# Swapping residues in an antibody against CHU_0465

The target is the UPF0102 protein CHU_0465 from Cytophaga.

Target sequence: MEHIQKGIAGEQKACAFLEQQGYKIIEKNLRIGKGEIDLIAVHNNCMCFIEVKYRKHNRYGFPEEFVTQKKLLKIQETAEAYIYTVNWQGRIRFDVVAITGEELPVHLMDVTL

Starting antibody Fv, numbered sequentially along each chain: VH: EVQLEQSGAELMKPGASVKISCKATGYTYTDFYLEWIKQRPGHSLEWIGEISVGKGYTYYNEKVKGKVTFTADASSNTAYMQLSSLTSEDSAVYYCARYTVPSSYWGQGTTLTVSS VL: DIELTQSPATLSVTPGDSVSLSCRASQSVEFFLHWYQQKSHESPRLLIKYATQLLSGIPSRFSGSGSGTDFTLSINSVETEDFGVYFCQQRFGTPKTFGGGTKLDIK

Backbone model:
Amino acid sequence: MEHIQKGIAGEQKACAFLEQQGYKIIEKNLRIGKGEIDLIAVHNNCMCFIEVKYRKHNRYGFPEEFVTQKKLLKIQETAEAYIYTVNWQGRIRFDVVAITGEELPVHLMDVTL
Amino acid sequence: EVQLEQSGAELMKPGASVKISCKATGYTYTDFYLEWIKQRPGHSLEWIGEISVGKGYTYYNEKVKGKVTFTADASSNTAYMQLSSLTSEDSAVYYCARYTVPSSYWGQGTTLTVSS
Amino acid sequence: DIELTQSPATLSVTPGDSVSLSCRASQSVEFFLHWYQQKSHESPRLLIKYATQLLSGIPSRFSGSGSGTDFTLSINSVETEDFGVYFCQQRFGTPKTFGGGTKLDIK
């Protein structure tokens, strides 16, 4: 039960966590062509493109342990299409929200640096 | 070519429960959100919430907490909304809708009448 | 909740007139404001997304403008098929909300 609920609830936990931090969730499961983005949120005039990752253990490291370079490039391509579509003029950022069991989500900001 | 087909009109008594269905056809992507919208006669549209048909994630408008429950059957691309403890204020047309970045698709609506 | 206030509630016009419908948000929704048309006994139909972007197949006499809190839907030279109710919707905050609507009636 808990493992199934954790997998199903991962996006919901990320959304709740981000909303508590003042983020506005504007898209979930965005698809443009073959590109996919888990969450898109806006906070302080910054549009954040967010990958949600479920992890088996509570271990933190460099961003590449959560999102590969190849995946980041695909997310960036899809984000560019979205930005054009909605005519976004503000700042942008690429983030990871990591979900580990029942623990608080970990928000890794600006993982393209 | 995406189509949303809803179940037929319902006439219910106060206190009962009802389940309205919305089936997506014209197959595009199987992991998508379906939204539910309420419209009482002569009133505006009210967003009830949404469900991810493929993953079962649900998000509810706080105003309907305890009134509605969303479920989905991914194998049939069908979403369900159950309304419980019906009152006359639940009498409305209920729409399901699929929002996409380039467009929006709406079901034909399901009329619910709650009368004693 | 982000409240959307539409004005006027009703607008009576003759075909050929040009009209503007207002939608005001209680707080900024950036460009995440969409316009729908609903004809009698029909489901709503999306006309304009992201405040200004006309959907494919919608006549060019429709246009949208605004950002933040103040938005306008304009119809140049209203045609008989344009009569109905127009709703704005914000998709920036949760819950997503609609305005109260503007009914466009034939005079």

All structures and binding effects here are computed, not measured.

## Heavy tyrosine 57 to leucine, tyrosine 99 to phenylalanine; light phenylalanine 32 to glutamate, tyrosine 50 to lysine

Heavy Tyr57 hydrogen-bonds to the target's Gly7 and Ile8 backbone, and heavy Tyr99 grazes target Glu27. Light Phe32 and Tyr50 both meet target Val86. What happens when all four rings change?

Predicted affinity falls sharply, and no reliable pose emerges. Placing charges against hydrophobic surface may contribute.

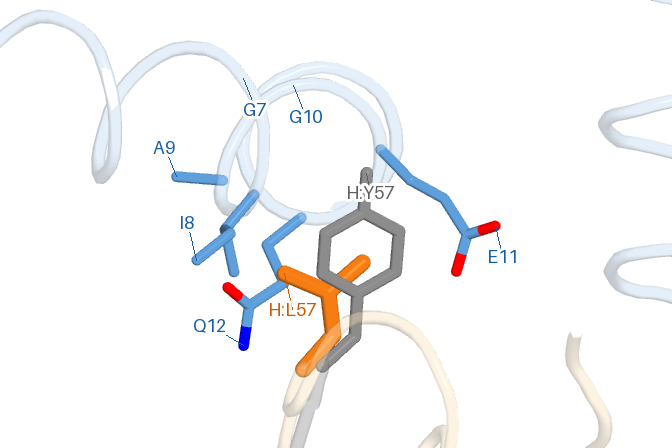
Heavy tyrosine 57 to leucine, overlaid on the parent pose, with the old side chain gray, the new orange, and target Gly7 through Gln12 blue. Dashes in these pictures mark polar contacts in a single prediction; some don't hold up in repeat predictions, and the text doesn't count them.

## Heavy threonine 58 to alanine; light tyrosine 50 to aspartate, arginine 91 to tyrosine

Heavy Thr58's backbone bonds to target Gln12, light Tyr50 hydrogen-bonds to target Glu27, and light Arg91 brushes target Ile26. How does this candidate fare?

It is a far poorer predicted binder, with uncertain placement. The aspartate might repel target Glu27.

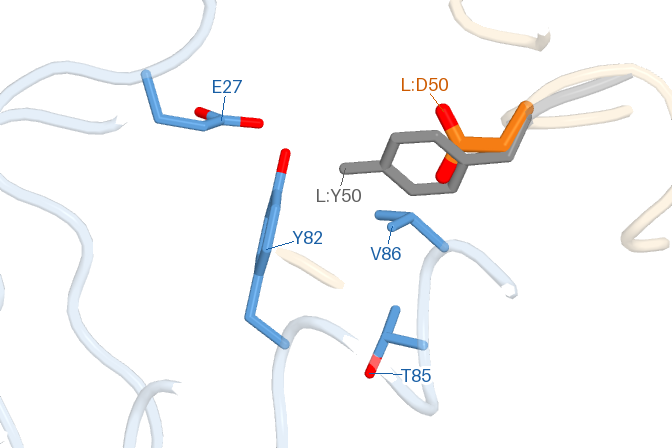
Light tyrosine 50 to aspartate, overlaid near target Glu27 and Val86.

## Heavy phenylalanine 32 to tyrosine, leucine 34 to methionine; light lysine 96 to arginine

Neither heavy residue steadily touches the target, while light Lys96 in CDR-L3 sits near the similarly charged target Lys28. Do these conservative swaps matter?

Predicted affinity rises, and this candidate becomes the parent sequence. Light Arg96 hydrogen-bonds to the backbone of target Ile25 and Ile26. Arginine stays positive, but its longer reach and extra donors plausibly suit backbone carbonyls. Heavy Tyr32 only grazes target Asn29, and heavy Met34 makes no lasting contact. Light Phe31 also settles against target Val86 and Trp88, and no single swap can take the credit.

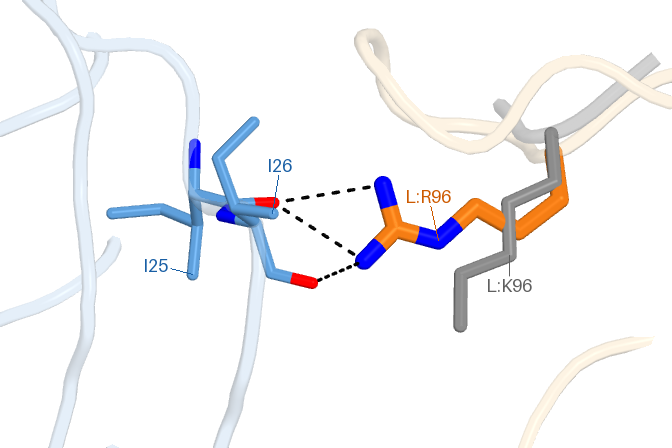
Light lysine 96 to arginine beside target Ile25 and Ile26.

## Heavy valine 101 to lysine; light glutamine 27 to glutamate, tyrosine 50 to methionine, glutamine 53 to isoleucine

Heavy Val101 in CDR-H3 nestles against target Leu30, Tyr82 and Thr85. Light Gln27 skims target Lys24, light Tyr50 covers target Val86, and light Gln53 bonds to target Thr85's backbone. What follows from replacing them?

The candidate is predicted to bind much worse, without a dependable pose. Lysine probably suits the valine's largely nonpolar surroundings poorly, and isoleucine cannot supply glutamine's hydrogen bond.

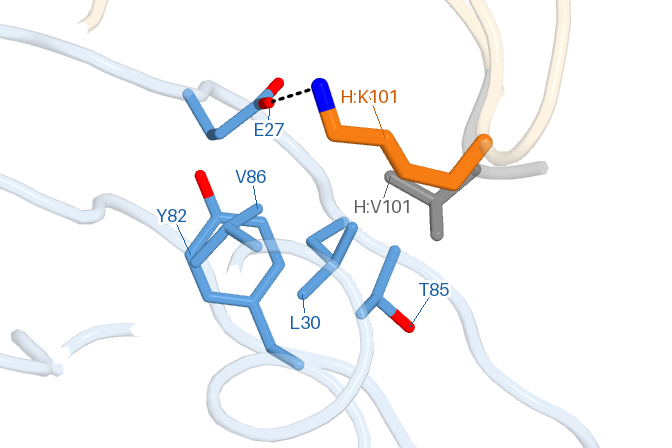
Heavy valine 101 to lysine among target Leu30, Tyr82 and Thr85.

## Heavy tyrosine 59 to leucine; light phenylalanine 92 to leucine, arginine 96 to tyrosine

Heavy Tyr59 rests on target Gln12, Cys15 and Lys28, and light Phe92 on target Lys24, Ile26 and Val42. Light Arg96 holds the neighboring target backbone. How do the replacements compare?

Predicted affinity decreases steeply. The new contacts are uncertain, but leucines offer less flat surface, and tyrosine is unlikely to reproduce arginine's bonds.

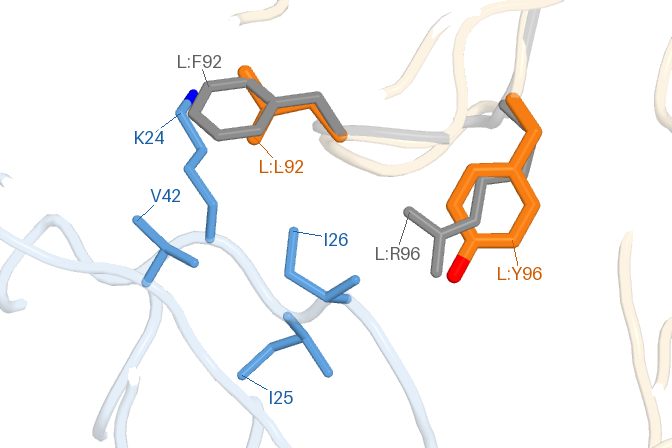
Light phenylalanine 92 to leucine and arginine 96 to tyrosine, overlaid near target Lys24, Ile26 and Val42.

## Heavy tyrosine 99 to asparagine; light glutamine 53 to aspartate, arginine 91 to leucine

Heavy Tyr99 and light Arg91 have only glancing contacts, whereas light Gln53 in CDR-L2 hydrogen-bonds to target Thr85's backbone. Which way does the prediction move?

These swaps are expected to hurt badly, leaving no trustworthy pose. One possible cause is that aspartate cannot donate a hydrogen bond to a backbone carbonyl.

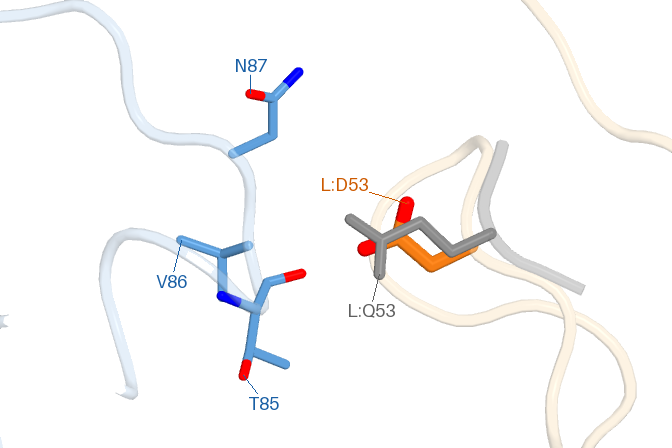
Light glutamine 53 to aspartate, overlaid near target Thr85 through Asn87.

## Light phenylalanine 32 to glycine, arginine 96 to isoleucine

Light Phe32 lies against target Ile26 and Val42, and light Arg96 bonds to the backbone of target Ile25 and Ile26. What do smaller residues do here?

Predicted affinity falls a long way. With no settled pose, the likely explanation is that packing and hydrogen bonding around target Ile26 disappear together.

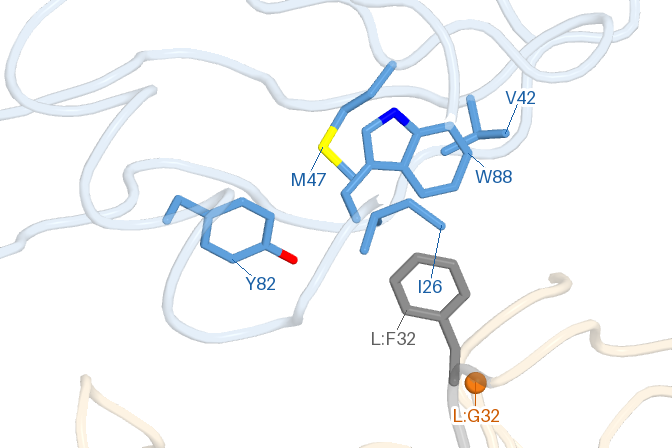
Light phenylalanine 32 to glycine, overlaid near target Ile26 and Val42.

## Heavy tyrosine 57 to leucine, valine 101 to isoleucine

Heavy Tyr57 lines the target helix at Gly7, Ile8 and Glu11, while heavy Val101 meets target Leu30, Tyr82 and Thr85. Do these aliphatic alternatives suit?

The result is a much poorer predicted binder that cannot be placed reliably. A ring may fit better over the helix's glycine, or isoleucine may crowd its site.

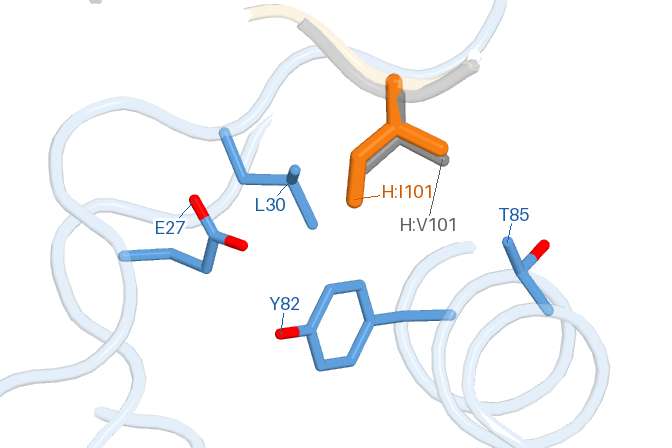
Heavy valine 101 to isoleucine, overlaid near target Leu30 and Tyr82.

## Heavy tyrosine 33 to valine, serine 52 to alanine

Heavy Tyr33 in CDR-H1 hydrogen-bonds to target Glu11 and leans on target Lys28 and Asn29. Heavy Ser52 just reaches that asparagine. What does trimming both do?

Predicted affinity decreases. Heavy Val33 scarcely reaches target Lys28 and Asn29, and heavy Ala52 remains marginal. Heavy Asp31 gains a salt bridge to target Arg31, and heavy Lys55 a hydrogen bond to target Asn29, apparently too little here to offset the lost contacts.

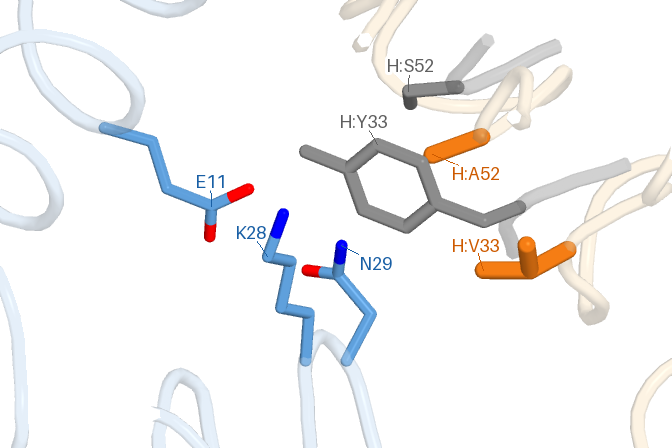
Heavy tyrosine 33 to valine and serine 52 to alanine beside target Glu11, Lys28 and Asn29.

## Heavy tyrosine 32 to phenylalanine, tyrosine 33 to lysine, serine 52 to arginine, tyrosine 99 to leucine

Of these four, only heavy Tyr33 makes substantial contact, with target Glu11, Lys28 and Asn29. How is positive charge received there?

This candidate is predicted to bind far worse. Its pose is unresolved, though repulsion from target Lys28 could outweigh attraction to target Glu11.

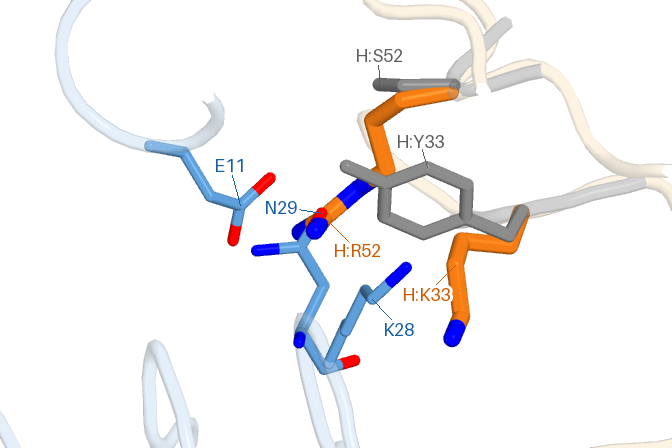
Heavy tyrosine 33 to lysine and serine 52 to arginine, overlaid near target Glu11, Lys28 and Asn29.

## Heavy tyrosine 29 to alanine, tyrosine 57 to methionine; light threonine 94 to valine

Heavy Tyr29 rests against target Arg31, heavy Tyr57 against target Gly7, Ile8 and Glu11, and light Thr94 grazes target Glu19. What comes of three nonpolar replacements?

Predicted affinity falls greatly, with no clear pose. Methionine, like leucine, lacks heavy Tyr57's ring and hydroxyl, a plausible cost that no candidate so far isolates.

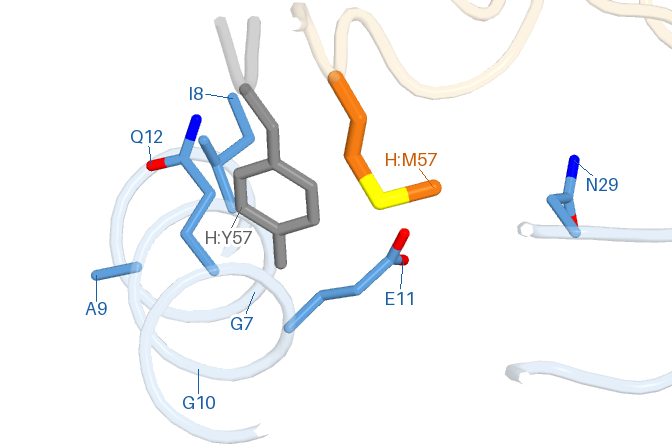
Heavy tyrosine 57 to methionine beside target Gly7 through Gln12.

## Light glutamate 30 to aspartate, phenylalanine 31 to isoleucine

In CDR-L1, light Glu30 brushes target Val42 and Trp88, and light Phe31 covers target Val86 and Trp88. Does reducing their size help or hurt?

It is expected to help, and both swaps join the parent sequence. Light Asp30 now sits against target Trp88, while light Ile31 keeps the contact with target Val86. Smaller side chains may let the loop fit this patch more closely, though the modest contact changes leave the reason uncertain.

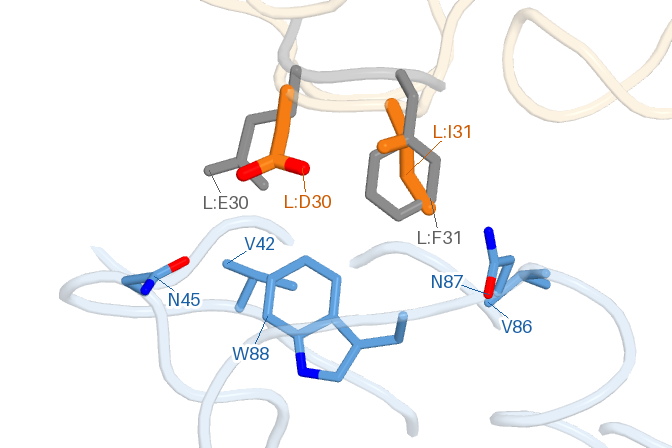
Light glutamate 30 to aspartate and phenylalanine 31 to isoleucine beside target Val86 and Trp88.

## Heavy threonine 58 to alanine; light aspartate 30 to histidine, phenylalanine 32 to isoleucine, tyrosine 50 to alanine

Heavy Thr58's backbone bonds to target Gln12. Light Asp30 meets target Trp88, light Phe32 spans target Ile26, Val42, Met47 and Trp88, and light Tyr50 touches target Val86. How does this combination do?

It makes a far poorer predicted binder, lacking a credible pose. Removing two rings probably leaves the hydrophobic patch poorly covered.

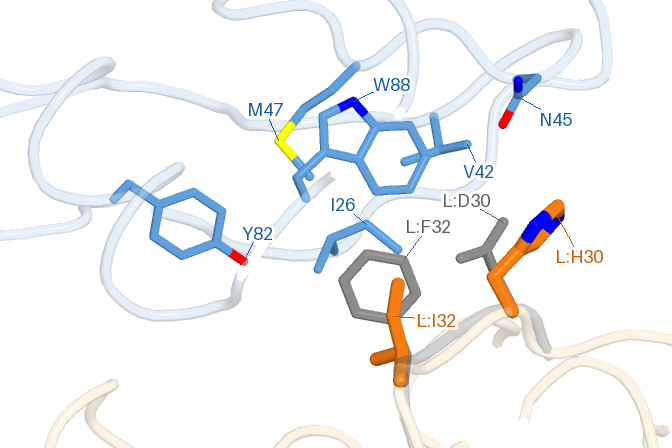
Light phenylalanine 32 to isoleucine and aspartate 30 to histidine, overlaid near target Ile26, Met47 and Trp88.

## Heavy tyrosine 29 to asparagine, glutamate 50 to isoleucine; light phenylalanine 32 to leucine, phenylalanine 92 to leucine

Heavy Tyr29 touches target Arg31, heavy Glu50 forms a salt bridge with target Lys28, and both light phenylalanines meet target Ile26 and Val42. Can the new side chains stand in?

Predicted affinity decreases drastically, and placement becomes uncertain. Leucine may fill the patch less fully than phenylalanine, with the lost salt bridge perhaps adding to the cost.

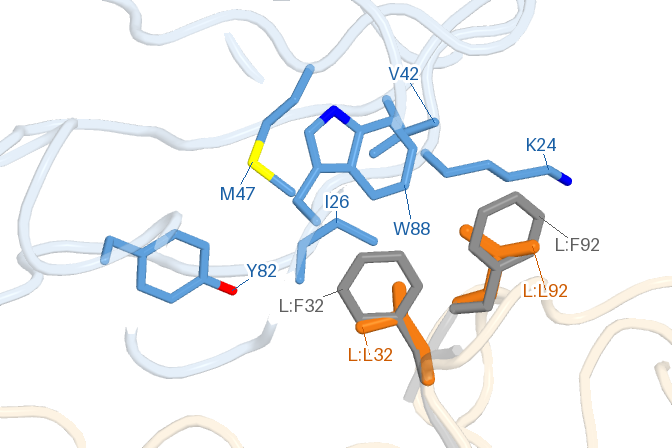
Light phenylalanines 32 and 92 to leucine, overlaid near target Ile26 and Val42.

## Heavy tyrosine 29 to arginine, tyrosine 33 to serine; light phenylalanine 32 to tyrosine, tyrosine 50 to phenylalanine

Heavy Tyr29 adjoins target Arg31, and heavy Tyr33 bonds to target Glu11. Light Phe32 occupies the hydrophobic patch, with light Tyr50 on target Val86. What if the light positions stay aromatic while the heavy ones do not?

The swaps are expected to hurt severely. No firm pose shows why, but arginine could repel target Arg31, and light Tyr32 might bury an unpaired hydroxyl.

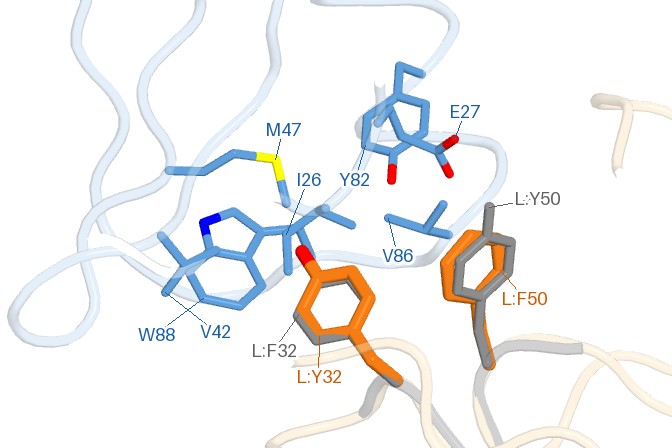
Light phenylalanine 32 to tyrosine and tyrosine 50 to phenylalanine, overlaid near target Ile26, Met47 and Val86.

## Heavy tyrosine 33 to threonine, valine 53 to glycine, tyrosine 99 to histidine; light threonine 94 to serine

Heavy Tyr33 bonds to target Glu11 and lies against target Lys28. Heavy Val53 and Tyr99 have no steady contacts, and light Thr94 skims target Glu19. What happens when all four shrink?

Predicted affinity increases, making this the parent sequence. Heavy His99 presses against target Glu27 and hydrogen-bonds to it, a natural pairing for an imidazole donor. Heavy Thr33 and light Ser94 touch the target only lightly, and heavy Gly53 has no steady contact.

Heavy Thr30 and Asp31 now engage target Arg31 in place of heavy Tyr29, and heavy Ser52 meets target Asn29. These gains may compensate for losing heavy Tyr33's contacts, heavy Glu50's salt bridge and heavy Tyr57's hydrogen bond, but the swaps' contributions cannot be separated.

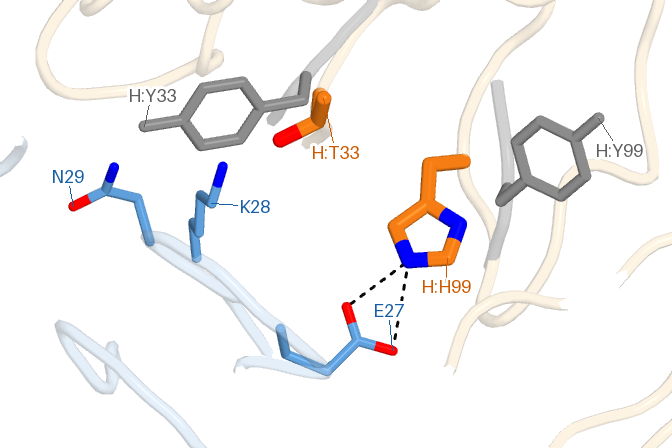
Heavy tyrosine 33 to threonine and tyrosine 99 to histidine near target Glu27 through Asn29, with the earlier binder overlaid on the new pose.

## Heavy glutamate 50 to alanine, valine 101 to isoleucine; light arginine 96 to glycine

Heavy Glu50 now only grazes target Lys28, heavy Val101 touches target Tyr82, and light Arg96 bonds to the backbone of target Ile25 and Ile26. Is there room for change here?

The candidate is predicted to bind much worse, with no convincing pose. Losing arginine's bonds is a likely cause, although either heavy swap could contribute.

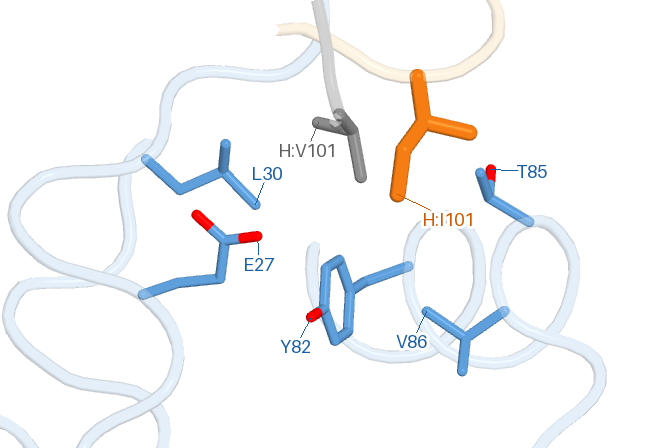
Heavy valine 101 to isoleucine, overlaid near target Tyr82, Thr85 and Val86.

## What the target wants from a binder

The best design is the candidate that introduces heavy His99, a far better predicted binder than the start, with a confidently modelled interface.

Final sequence: VH: EVQLEQSGAELMKPGASVKISCKATGYTYTDYTMEWIKQRPGHSLEWIGEISGGKGYTYYNEKVKGKVTFTADASSNTAYMQLSSLTSEDSAVYYCARHTVPSSYWGQGTTLTVSS VL: DIELTQSPATLSVTPGDSVSLSCRASQSVDIFLHWYQQKSHESPRLLIKYATQLLSGIPSRFSGSGSGTDFTLSINSVETEDFGVYFCQQRFGSPRTFGGGTKLDIK

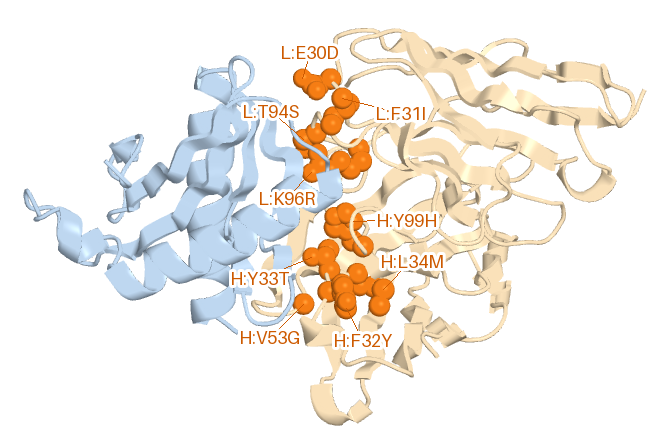
The final complex, with the target pale blue, the binder pale orange and side chains that differ from the start as orange spheres.

On the light chain, the predictions favor Phe32 and Phe92 over the target's hydrophobic patch around Ile26 and Val42, with light Ile31 and Tyr50 against target Val86. They also favor hydrogen-bond donors that reach the target backbone: light Arg96 at target Ile25 and Ile26, and light Gln53 at target Thr85 and Val86.

On the heavy chain, they favor Tyr57 and Tyr59 along the target helix from Gly7 to Gln12, and compact heavy Val101 against target Tyr82. Polar partners complete the interface: heavy His99 for target Glu27, heavy Asp31 for target Arg31, and heavy Lys55 for target Asp38.

The predictions disfavor removing those aromatic rings or backbone-binding donors, putting charges on hydrophobic surface, and bringing like charges together. Because every candidate combines swaps, each preference at a single position remains an inference.